User: The target is a DUF6894 domain-containing protein from Alphaproteobacteria.

Target sequence: MPHFYFHIFNDQDTIDREGLELPDFAAARKTAVSEARILAGESIRRGHLNLGHRIDIEDDAGKITPVAFRDAFTIEG

Starting nanobody, numbered sequentially: QVQLQESGGGLVQAGGSLRLSCAASGNIYGLIRMGWYRQAPGKEREFVAAILLSGVTDYADSVKGRFTISRDNAKNTVYLQMNSLKPEDTAVYYCASKSLDYWGQGTQVTVSS

Predicted complex (target, then binder):
């Protein structure tokens, strides 16, 4: 089962040294989107949101795919 | 900054169950991945289970199907439900945010045959 790392770049950088086994990249991206939505929600509860914050998905080959908070949800208004 | 406090350990017969709790306090906004680790006497500390904010989980092969990790984000508490306990599960169990190097003091679990 593939291994993925989720590095979080918000108000502080959190480098994931342990990772998780997930079935494929689609599952990894779904996980990153879910984590980003929760983190964004916490930031909103404190009165701000930085849409440039992101989670970087690193796979076993070392490929990095960023998921920006702006890409985890839609904003209407 | 962050304090982690485990509870719920004890002595139980093989086949029994225990539920461990880990309460987090302090500046908890960085506690994205939480995990349980254990260390038996004379052995290295080993991974048991982890859970993300979203509820995504991972388990060591030795505990899959017997242990369940969960979290209550409103209470900042992580749980480990341990079923079908074996003498080999005897260890000090630690709650941790390993990436941020925050560790609890540990709680003893002893499984008698």
């Amino acid at each position: 089962m593939p291994h993925f790392y989720f590095h979080i770049f918000n108000d502080q950088d959190t480098i994931d040294r342990e990772g998780l086994e997930l079935p494929d990249f689609a599952a990894a991206r779904k996980t990153a989107v879910s984590e980003a939505r929760i983190l964004a929600g916490e930031s909103i509860r404190r009165g701000h949101l930085n849409l440039g914050h992101r989670i970087d998905i690193e796979d076993d080959a070392g490929k990095i795919t960023p998921v920006a908070f702006r890409d985890a949800f839609t904003i209407e208004g | 900054q962050v304090q982690l406090q485990e509870s719920g350990g004890g002595l139980v017969q093989a086949g029994g169950s225990l539920r461990l709790s880990c309460a987090a306090s302090g500046n908890i906004y960085g506690l994205i991945r939480m995990g349980w680790y254990r260390q038996a006497p004379g052995k290295e500390r080993e991974f048991v289970a982890a859970i993300l904010l979203s509820g995504v989980t991972d388990y060591a092969d030795s505990v899959k199907g017997r242990f369940t990790i969960s979290r209550d984000n409103a209470k900042n508490t992580v749980y480990l439900q341990m079923n079908s306990l074996k003498p080999e599960d005897t260890a000090v169990y630690y709650c941790a945010s390993k990436s941020l190097d925050y560790w609890g003091q540990g709680t003893q679990v002893t499984v008698s045959s």

All structures and binding outcomes here come from computation, not from measurement.

Say whether mutating the binder's Leu53 to Ile raises predicted binding.

Model: It doesn't; it lowers it sharply. Leu53, in CDR2, rests against Ile38 and Leu39 on a target helix, and its backbone hydrogen-bonds to target Glu35. With Ile, no reliable pose emerges. Ile is just as hydrophobic but branches nearer the backbone, so shape probably matters here.

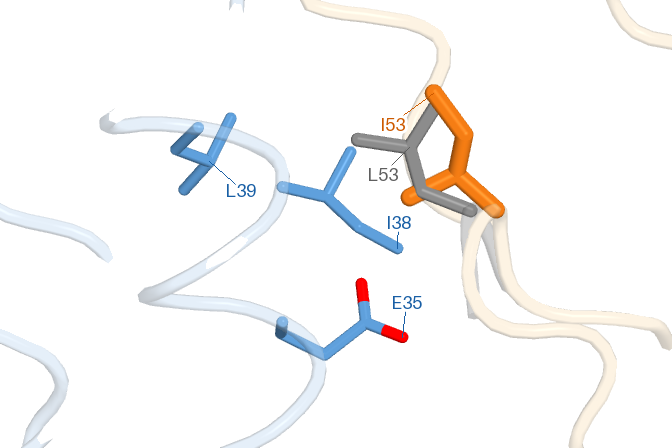
Leu53 to Ile beside target Glu35, Ile38 and Leu39, with the old side chain gray, the new one orange and target residues blue. Dashes in these pictures mark polar contacts in a single prediction; the description keeps to bonds found in a majority of the models.

User: Evaluate the effect of Gly30 to Leu with Leu53 to Gln on predicted affinity.

Model: Affinity is expected to decrease. Gly30, in CDR1, only grazes target Gln12, while Gln53 would put a polar amide where leucine meets hydrophobic residues. The complex cannot be placed confidently, and either mutation could be responsible.

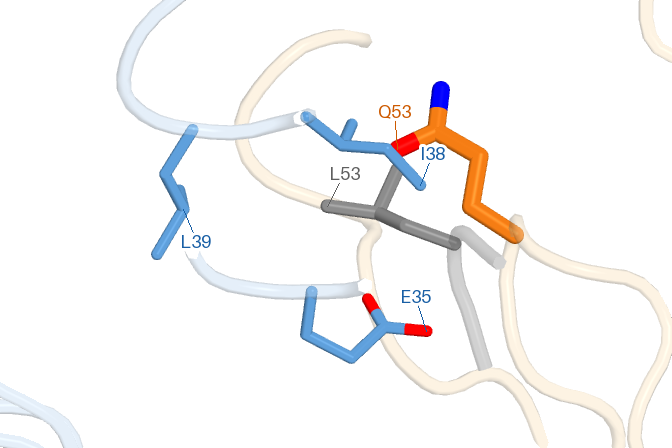
Leu53 to Gln near target Glu35, Ile38 and Leu39.

User: Is modelled binding preserved, improved, or reduced following Thr57 to Ala?

Model: Improved, and this candidate becomes the current lead. Thr57, in CDR2, has no consistent contact with the target, and Ala57 merely brushes target Leu20. The contacts don't explain the gain.

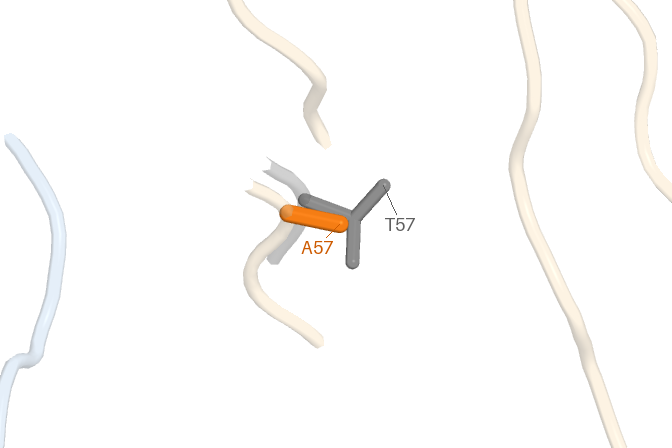
Thr57 to Ala, with no target residue near enough to draw.

User: Predict the direction in which Ser54 to Leu shifts affinity.

Model: Downward; affinity likely drops steeply. Ser54, in CDR2, sits against target Ser34 and hydrogen-bonds to target Glu35 through both side chain and backbone. Leu54 keeps the backbone bond and lies against target Phe6, Thr31 and Glu35, but the binder docks differently. The original arrangement may lack room for leucine.

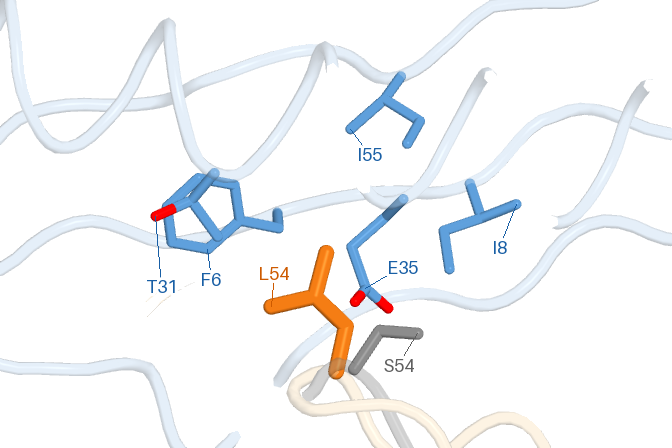
Ser54 to Leu near target Phe6, Thr31 and Glu35, with the old binder overlaid on the new pose.

User: Say whether Ile32 to Met with Ser54 to Ala raises predicted binding.

Model: It does, and both mutations join Ala57 in the current lead. In CDR1, Ile32 contacts target Ile8 and Leu39, whereas the longer, flexible Met32 reaches target Phe6, Ile8 and Glu35. Ala54 gives up the side-chain hydrogen bond but keeps the backbone bond to target Glu35 and the contact with target Ser34.

Elsewhere, binder Leu100 gains target Thr14, binder Val56 loses target Thr31, and binder Asp58 loses a hydrogen bond to the backbone of target Glu21. Neither mutation can take the credit alone, though the serine hydroxyl appears dispensable.

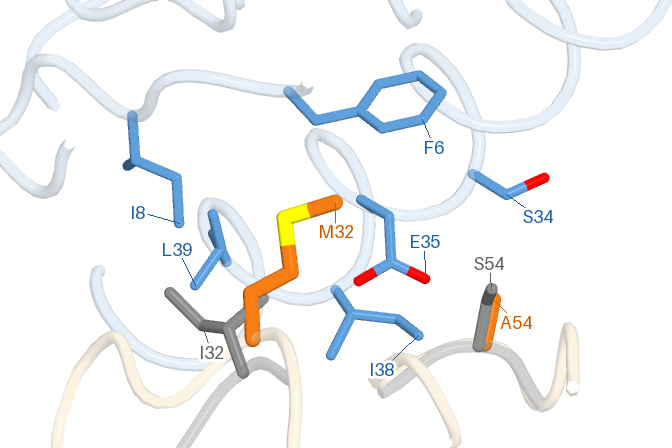
Ile32 to Met and Ser54 to Ala among target Phe6, Ile8, Ser34, Glu35 and Leu39.

User: Evaluate the effect of Gly55 to Asp on predicted affinity.

Model: Computed affinity decreases greatly. Gly55, in CDR2, skims target Glu35. Asp55 makes no lasting contact, and binder Tyr29 loses target Arg46. A carboxylate may be unwelcome near the glutamate, or the loop may need glycine's backbone freedom.

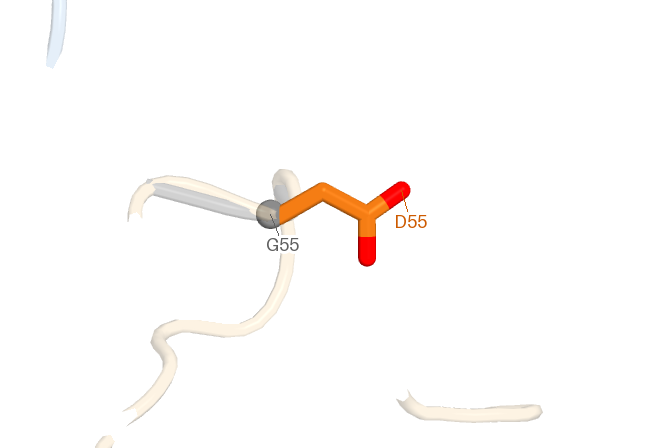
Gly55 to Asp, with no target residue within drawing range.

User: Is modelled binding preserved, improved, or reduced following Lys98 to Tyr?

Model: Much reduced. Lys98, in CDR3, lies against target Glu18. Tyr98 instead hydrogen-bonds to the backbone of target Phe6 and contacts target Ile8, Thr14 and Asp16. Binder Ile28 gains target Glu42, and binder Leu100 moves from target Thr14 to Glu18, but binder Tyr29 and Met32 lose target Arg46 and Phe6, respectively. The ring may crowd its neighbors, and it removes a positive charge beside an acidic loop.

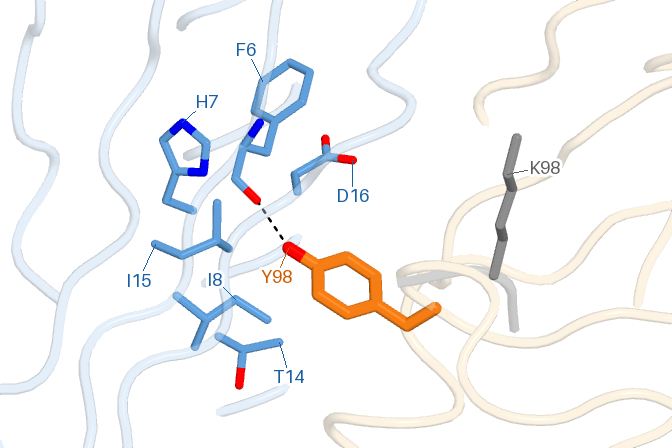
Lys98 to Tyr near target Phe6, Ile8, Thr14 and Asp16, with the old binder overlaid on the new pose.

User: Predict the direction in which Ala57 to Pro shifts affinity.

Model: Downward; affinity likely falls a long way. Both residues make only glancing contact with target Leu20, so the interface offers no explanation. Proline restricts the backbone and lacks an amide hydrogen, which could disturb CDR2.

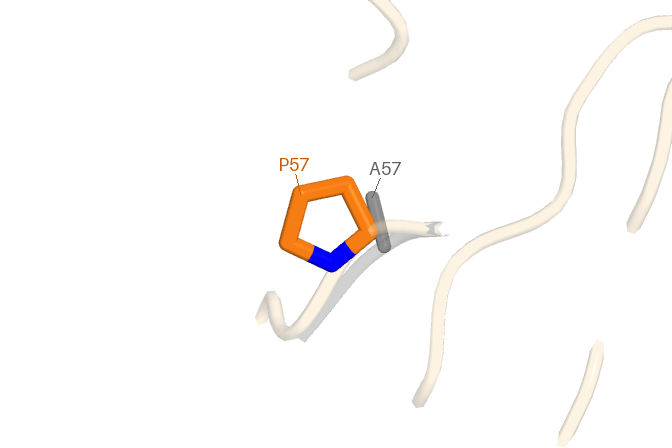
Ala57 to Pro, with no target residue close enough to show.

User: Say whether Leu52 to Arg with Ala54 to Tyr raises predicted binding.

Model: It doesn't; it lowers it severely. Leu52, in CDR2, nestles against target Leu20 and Glu35, and Ala54 sits close to target Ser34. The candidate has no dependable pose. Arginine puts charge into a leucine contact, and tyrosine adds bulk where leucine has already fared poorly; either could be enough.

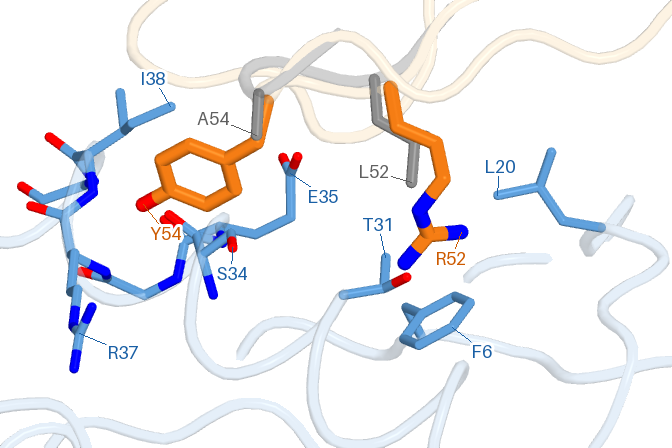
Leu52 to Arg and Ala54 to Tyr near target Leu20, Ser34 and Glu35, with the candidate overlaid on the earlier pose.

User: Evaluate the effect of Tyr29 to Leu with Leu52 to Asn on predicted affinity.

Model: Affinity is expected to decrease markedly. Tyr29, in CDR1, leans on target Glu42 and Arg46, and leucine lacks its ring and hydroxyl. Asn52 offers a polar group to hydrophobic target Leu20. No convincing complex forms in the prediction, and the two effects cannot be separated.

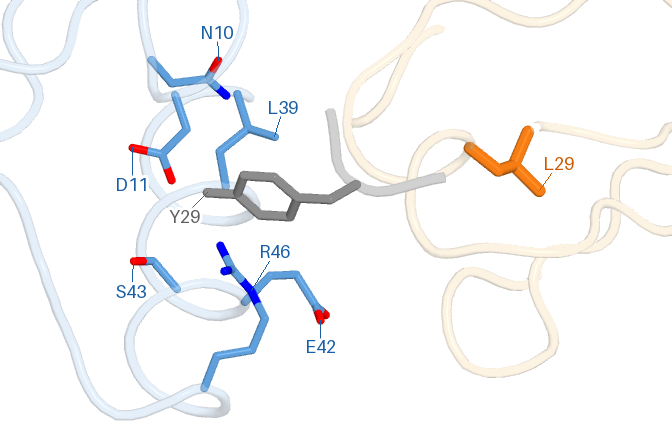
Tyr29 to Leu near target Leu39, Glu42 and Arg46, with the candidate overlaid on the earlier pose.

User: Is modelled binding preserved, improved, or reduced following Asp58 to Leu?

Model: Strongly reduced. At this CDR2 position both residues contact target Leu20, and the only loss is between binder Tyr29 and target Arg46. That leaves the drop largely unexplained. Leucine cannot make the hydrogen bond that Asp58 sometimes forms with the backbone of target Glu21, which may contribute.

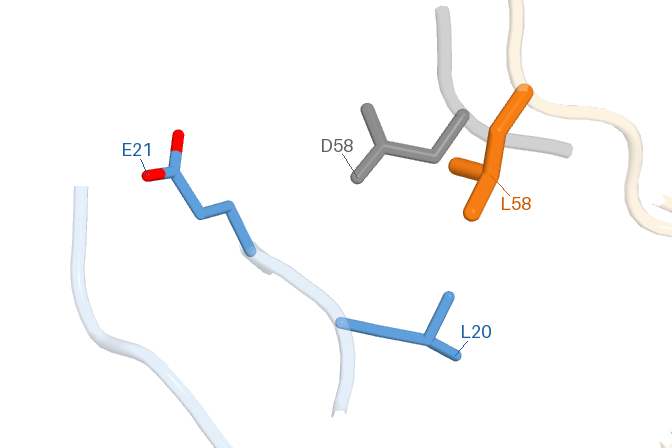
Asp58 to Leu beside target Leu20 and Glu21.

User: Predict the direction in which Leu52 to Ile with Ser99 to Asn shifts affinity.

Model: Downward; affinity likely drops substantially. Ile52 keeps target Leu20 and Glu35. In CDR3, Ser99 only brushes the target loop from Ile15 to Arg17, while Asn99 hydrogen-bonds to the backbone at both those residues and contacts target Asp16.

Binder Ala54 and Val56 gain target Glu35 and Leu20, respectively, while binder Asp58 and Leu100 lose target Leu20 and Thr14. The contacts don't account for the loss or show which mutation causes it, and extra hydrogen bonds evidently guarantee nothing.

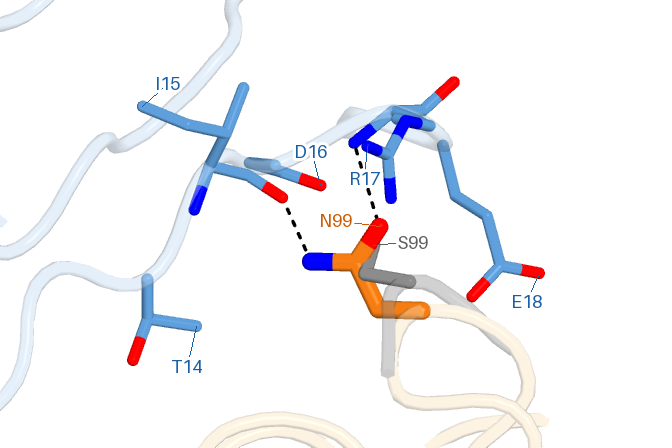
Ser99 to Asn along target Ile15, Asp16 and Arg17.

User: Say whether Gly30 to Asp raises predicted binding.

Model: It does, so Asp30 is carried into the current lead. Gly30 lightly touches target Ile8, Asn10 and Leu39, while Asp30 grazes the polar target loop residues Gln12 and Thr14. The larger changes are nearby: binder Ile28 gains target Leu39 and Glu42, and binder Tyr29 trades target Arg46 for Ile8. Binder Met32 loses target Phe6, and binder Lys98 loses target Glu18. Aspartate probably helps indirectly, by settling CDR1 so that its hydrophobic residues meet the target.

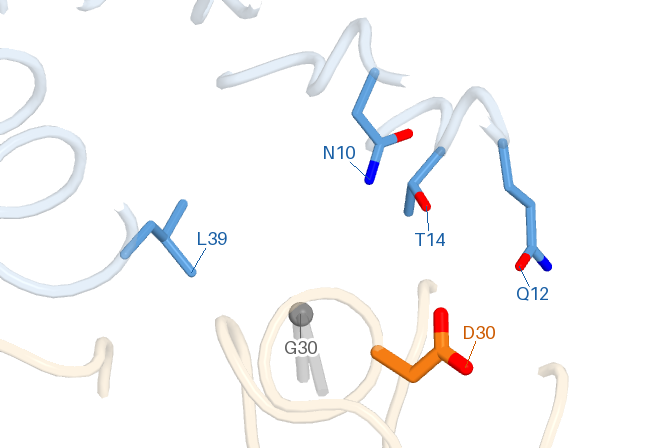
Gly30 to Asp near target Asn10, Gln12, Thr14 and Leu39.

User: Evaluate the effect of Leu52 to His on predicted affinity.

Model: Computed affinity decreases sharply. Leucine's fit against target Leu20 and Glu35 gives way to an uncertain pose. Since this mutation comes alone, it shows that position 52 is sensitive in its own right. A flat, polar ring presumably matches the site poorly.

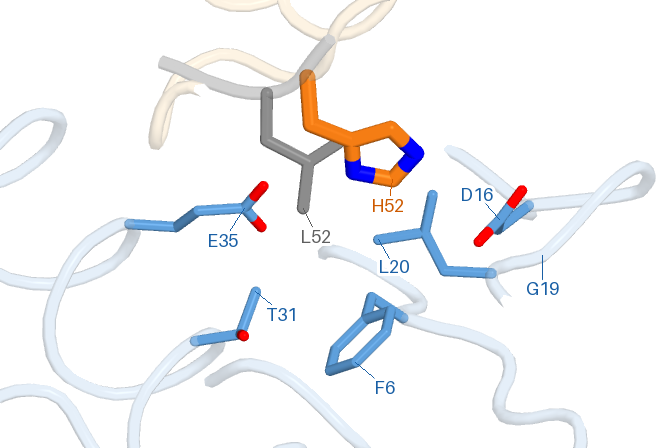
Leu52 to His near target Phe6, Leu20, Thr31 and Glu35.

User: Is modelled binding preserved, improved, or reduced following Asp30 to Phe?

Model: Greatly reduced. Phe30 finds no stable partner in place of target Gln12 and Thr14. Binder Met32 and Lys98 recover target Phe6 and Glu18, but binder Ile28 loses target Leu39 and Glu42, and binder Tyr29 loses target Ile8. The contacts gained with aspartate are undone, supporting the idea that this position influences how CDR1 sits.

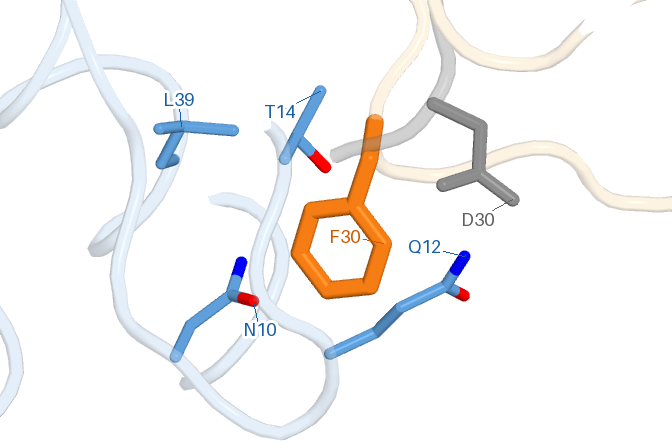
Asp30 to Phe near target Asn10, Gln12, Thr14 and Leu39.

User: Predict the direction in which Met32 to Val with Ser99 to Asp shifts affinity.

Model: Downward; affinity likely drops heavily, and the pose changes. Met32 spans target Ile8 and Glu35, whereas the shorter Val32 contacts target Glu35 and Ile38. In the current lead, Ser99 hydrogen-bonds to the backbone of target Ile15 and Arg17, but Asp99 holds no consistent contact. Lost reach at 32 and repulsion from target Asp16 and Glu18 are both plausible causes.

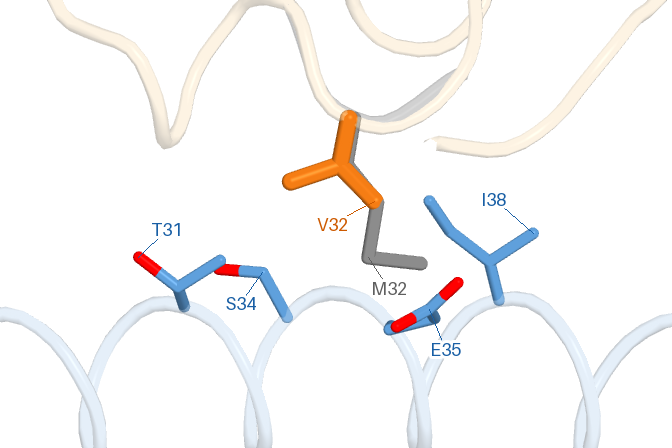
Met32 to Val near target Glu35 and Ile38, with the old binder overlaid on the new pose.

User: Say whether Leu53 to Ser with Lys98 to Arg raises predicted binding.

Model: It doesn't; it lowers it. Ser53 keeps the backbone bond to target Glu35 and the contact with target Ile38, but loses target Leu39. Arg98 stays positive and touches target Thr14, as Lys98 now does. Binder Tyr29 switches its hydrogen bond from target His53 to Ser43 and loses target Phe69. Thinner hydrophobic packing at binder position 53 is a reasonable suspect, though it isn't isolated.

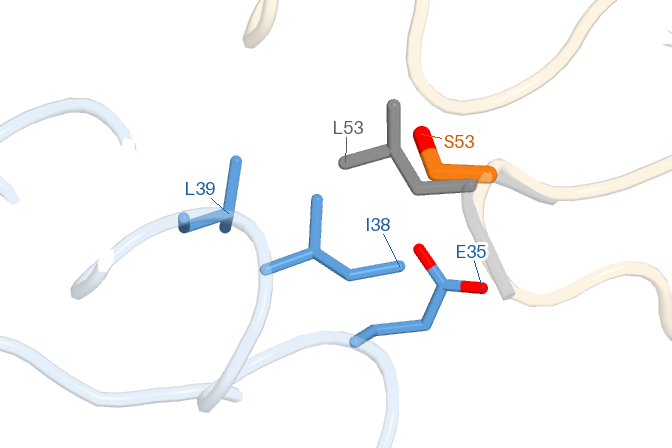
Leu53 to Ser beside target Glu35, Ile38 and Leu39.

User: Evaluate the effect of Leu53 to Phe with Val56 to Tyr on predicted affinity.

Model: Affinity is expected to decrease steeply. Leu53 fits against target Ile38 and Leu39, and Val56, also in CDR2, against target Thr31. With aromatic rings at both positions, no trustworthy pose is found. One or both may be too bulky for this helix face.

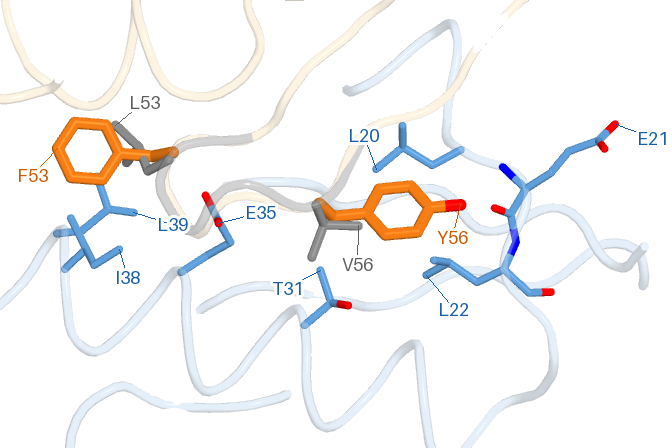
Leu53 to Phe and Val56 to Tyr near target Thr31, Glu35, Ile38 and Leu39, with the candidate overlaid on the earlier pose.

User: Is modelled binding preserved, improved, or reduced following Asp30 to Glu with Ser99 to His?

Model: Preserved, so the current lead stays. Glu30 keeps the negative charge and still grazes target Gln12, though not Thr14. His99 exchanges serine's bonds to the backbone of target Ile15 and Arg17 for a hydrogen bond and packing with target Asp16. Both may be tolerated, or their effects may cancel.

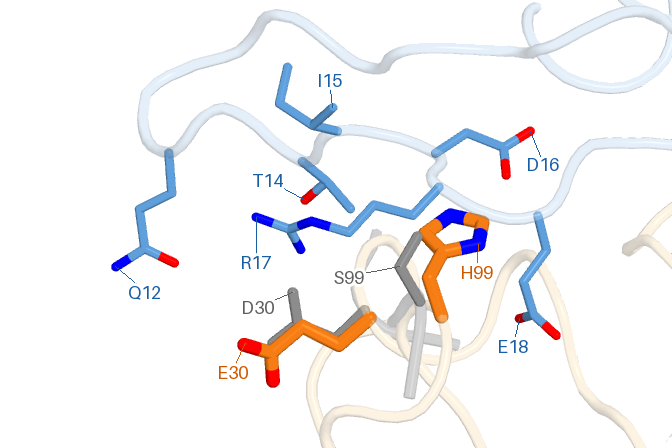
Asp30 to Glu and Ser99 to His near target Gln12, Thr14, Asp16 and Arg17.

User: Which design is best overall, and what does this target want from a binder?

Model: The best carries Gly30 to Asp, Ile32 to Met, Ser54 to Ala and Thr57 to Ala. It is predicted to bind far better than the starting design, with a confidently modelled interface.

Its sequence is: QVQLQESGGGLVQAGGSLRLSCAASGNIYDLMRMGWYRQAPGKEREFVAAILLAGVADYADSVKGRFTISRDNAKNTVYLQMNSLKPEDTAVYYCASKSLDYWGQGTQVTVSS

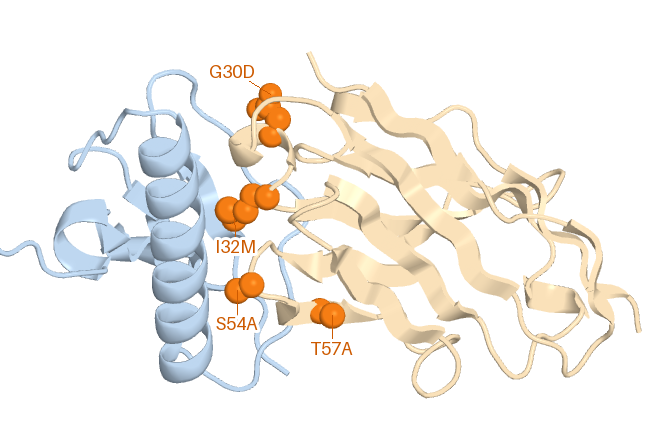
The final complex, with the target pale blue, the binder pale orange and side chains that differ from the start as orange spheres.

The predictions favor a close-fitting CDR2 against the target helix: Leu52 on target Leu20 and Glu35, Leu53 on target Ile38 and Leu39, a small residue at 54, Gly55 and Ala57. The backbones of binder residues 53 and 54 hydrogen-bond to target Glu35. Binder Val56 contacts target Thr31, and binder Asp58 bonds to the backbone of target Glu21 despite their like charges.

In CDR1 they favor an acidic residue at 30 amid hydrophobic ones. Ile28 meets target Leu39 and Glu42, Met32 meets target Ile8 and Glu35, and Tyr29 contacts target Ile8, Asn10, Leu39 and Phe69 while hydrogen-bonding to target His53.

Target Glu18 takes a salt bridge from binder Arg33 and a hydrogen bond from framework Tyr37, though neither is varied here. Along the same target loop, CDR3 supplies Lys98 at Thr14, Leu100 at Glu18 and the small, polar Ser99 for backbone hydrogen bonds.

The predictions argue against replacing either CDR2 leucine, even conservatively, and against bulk at 54, Asp at 55, Pro at 57, Leu at 58 and aromatic rings at 30 or 98.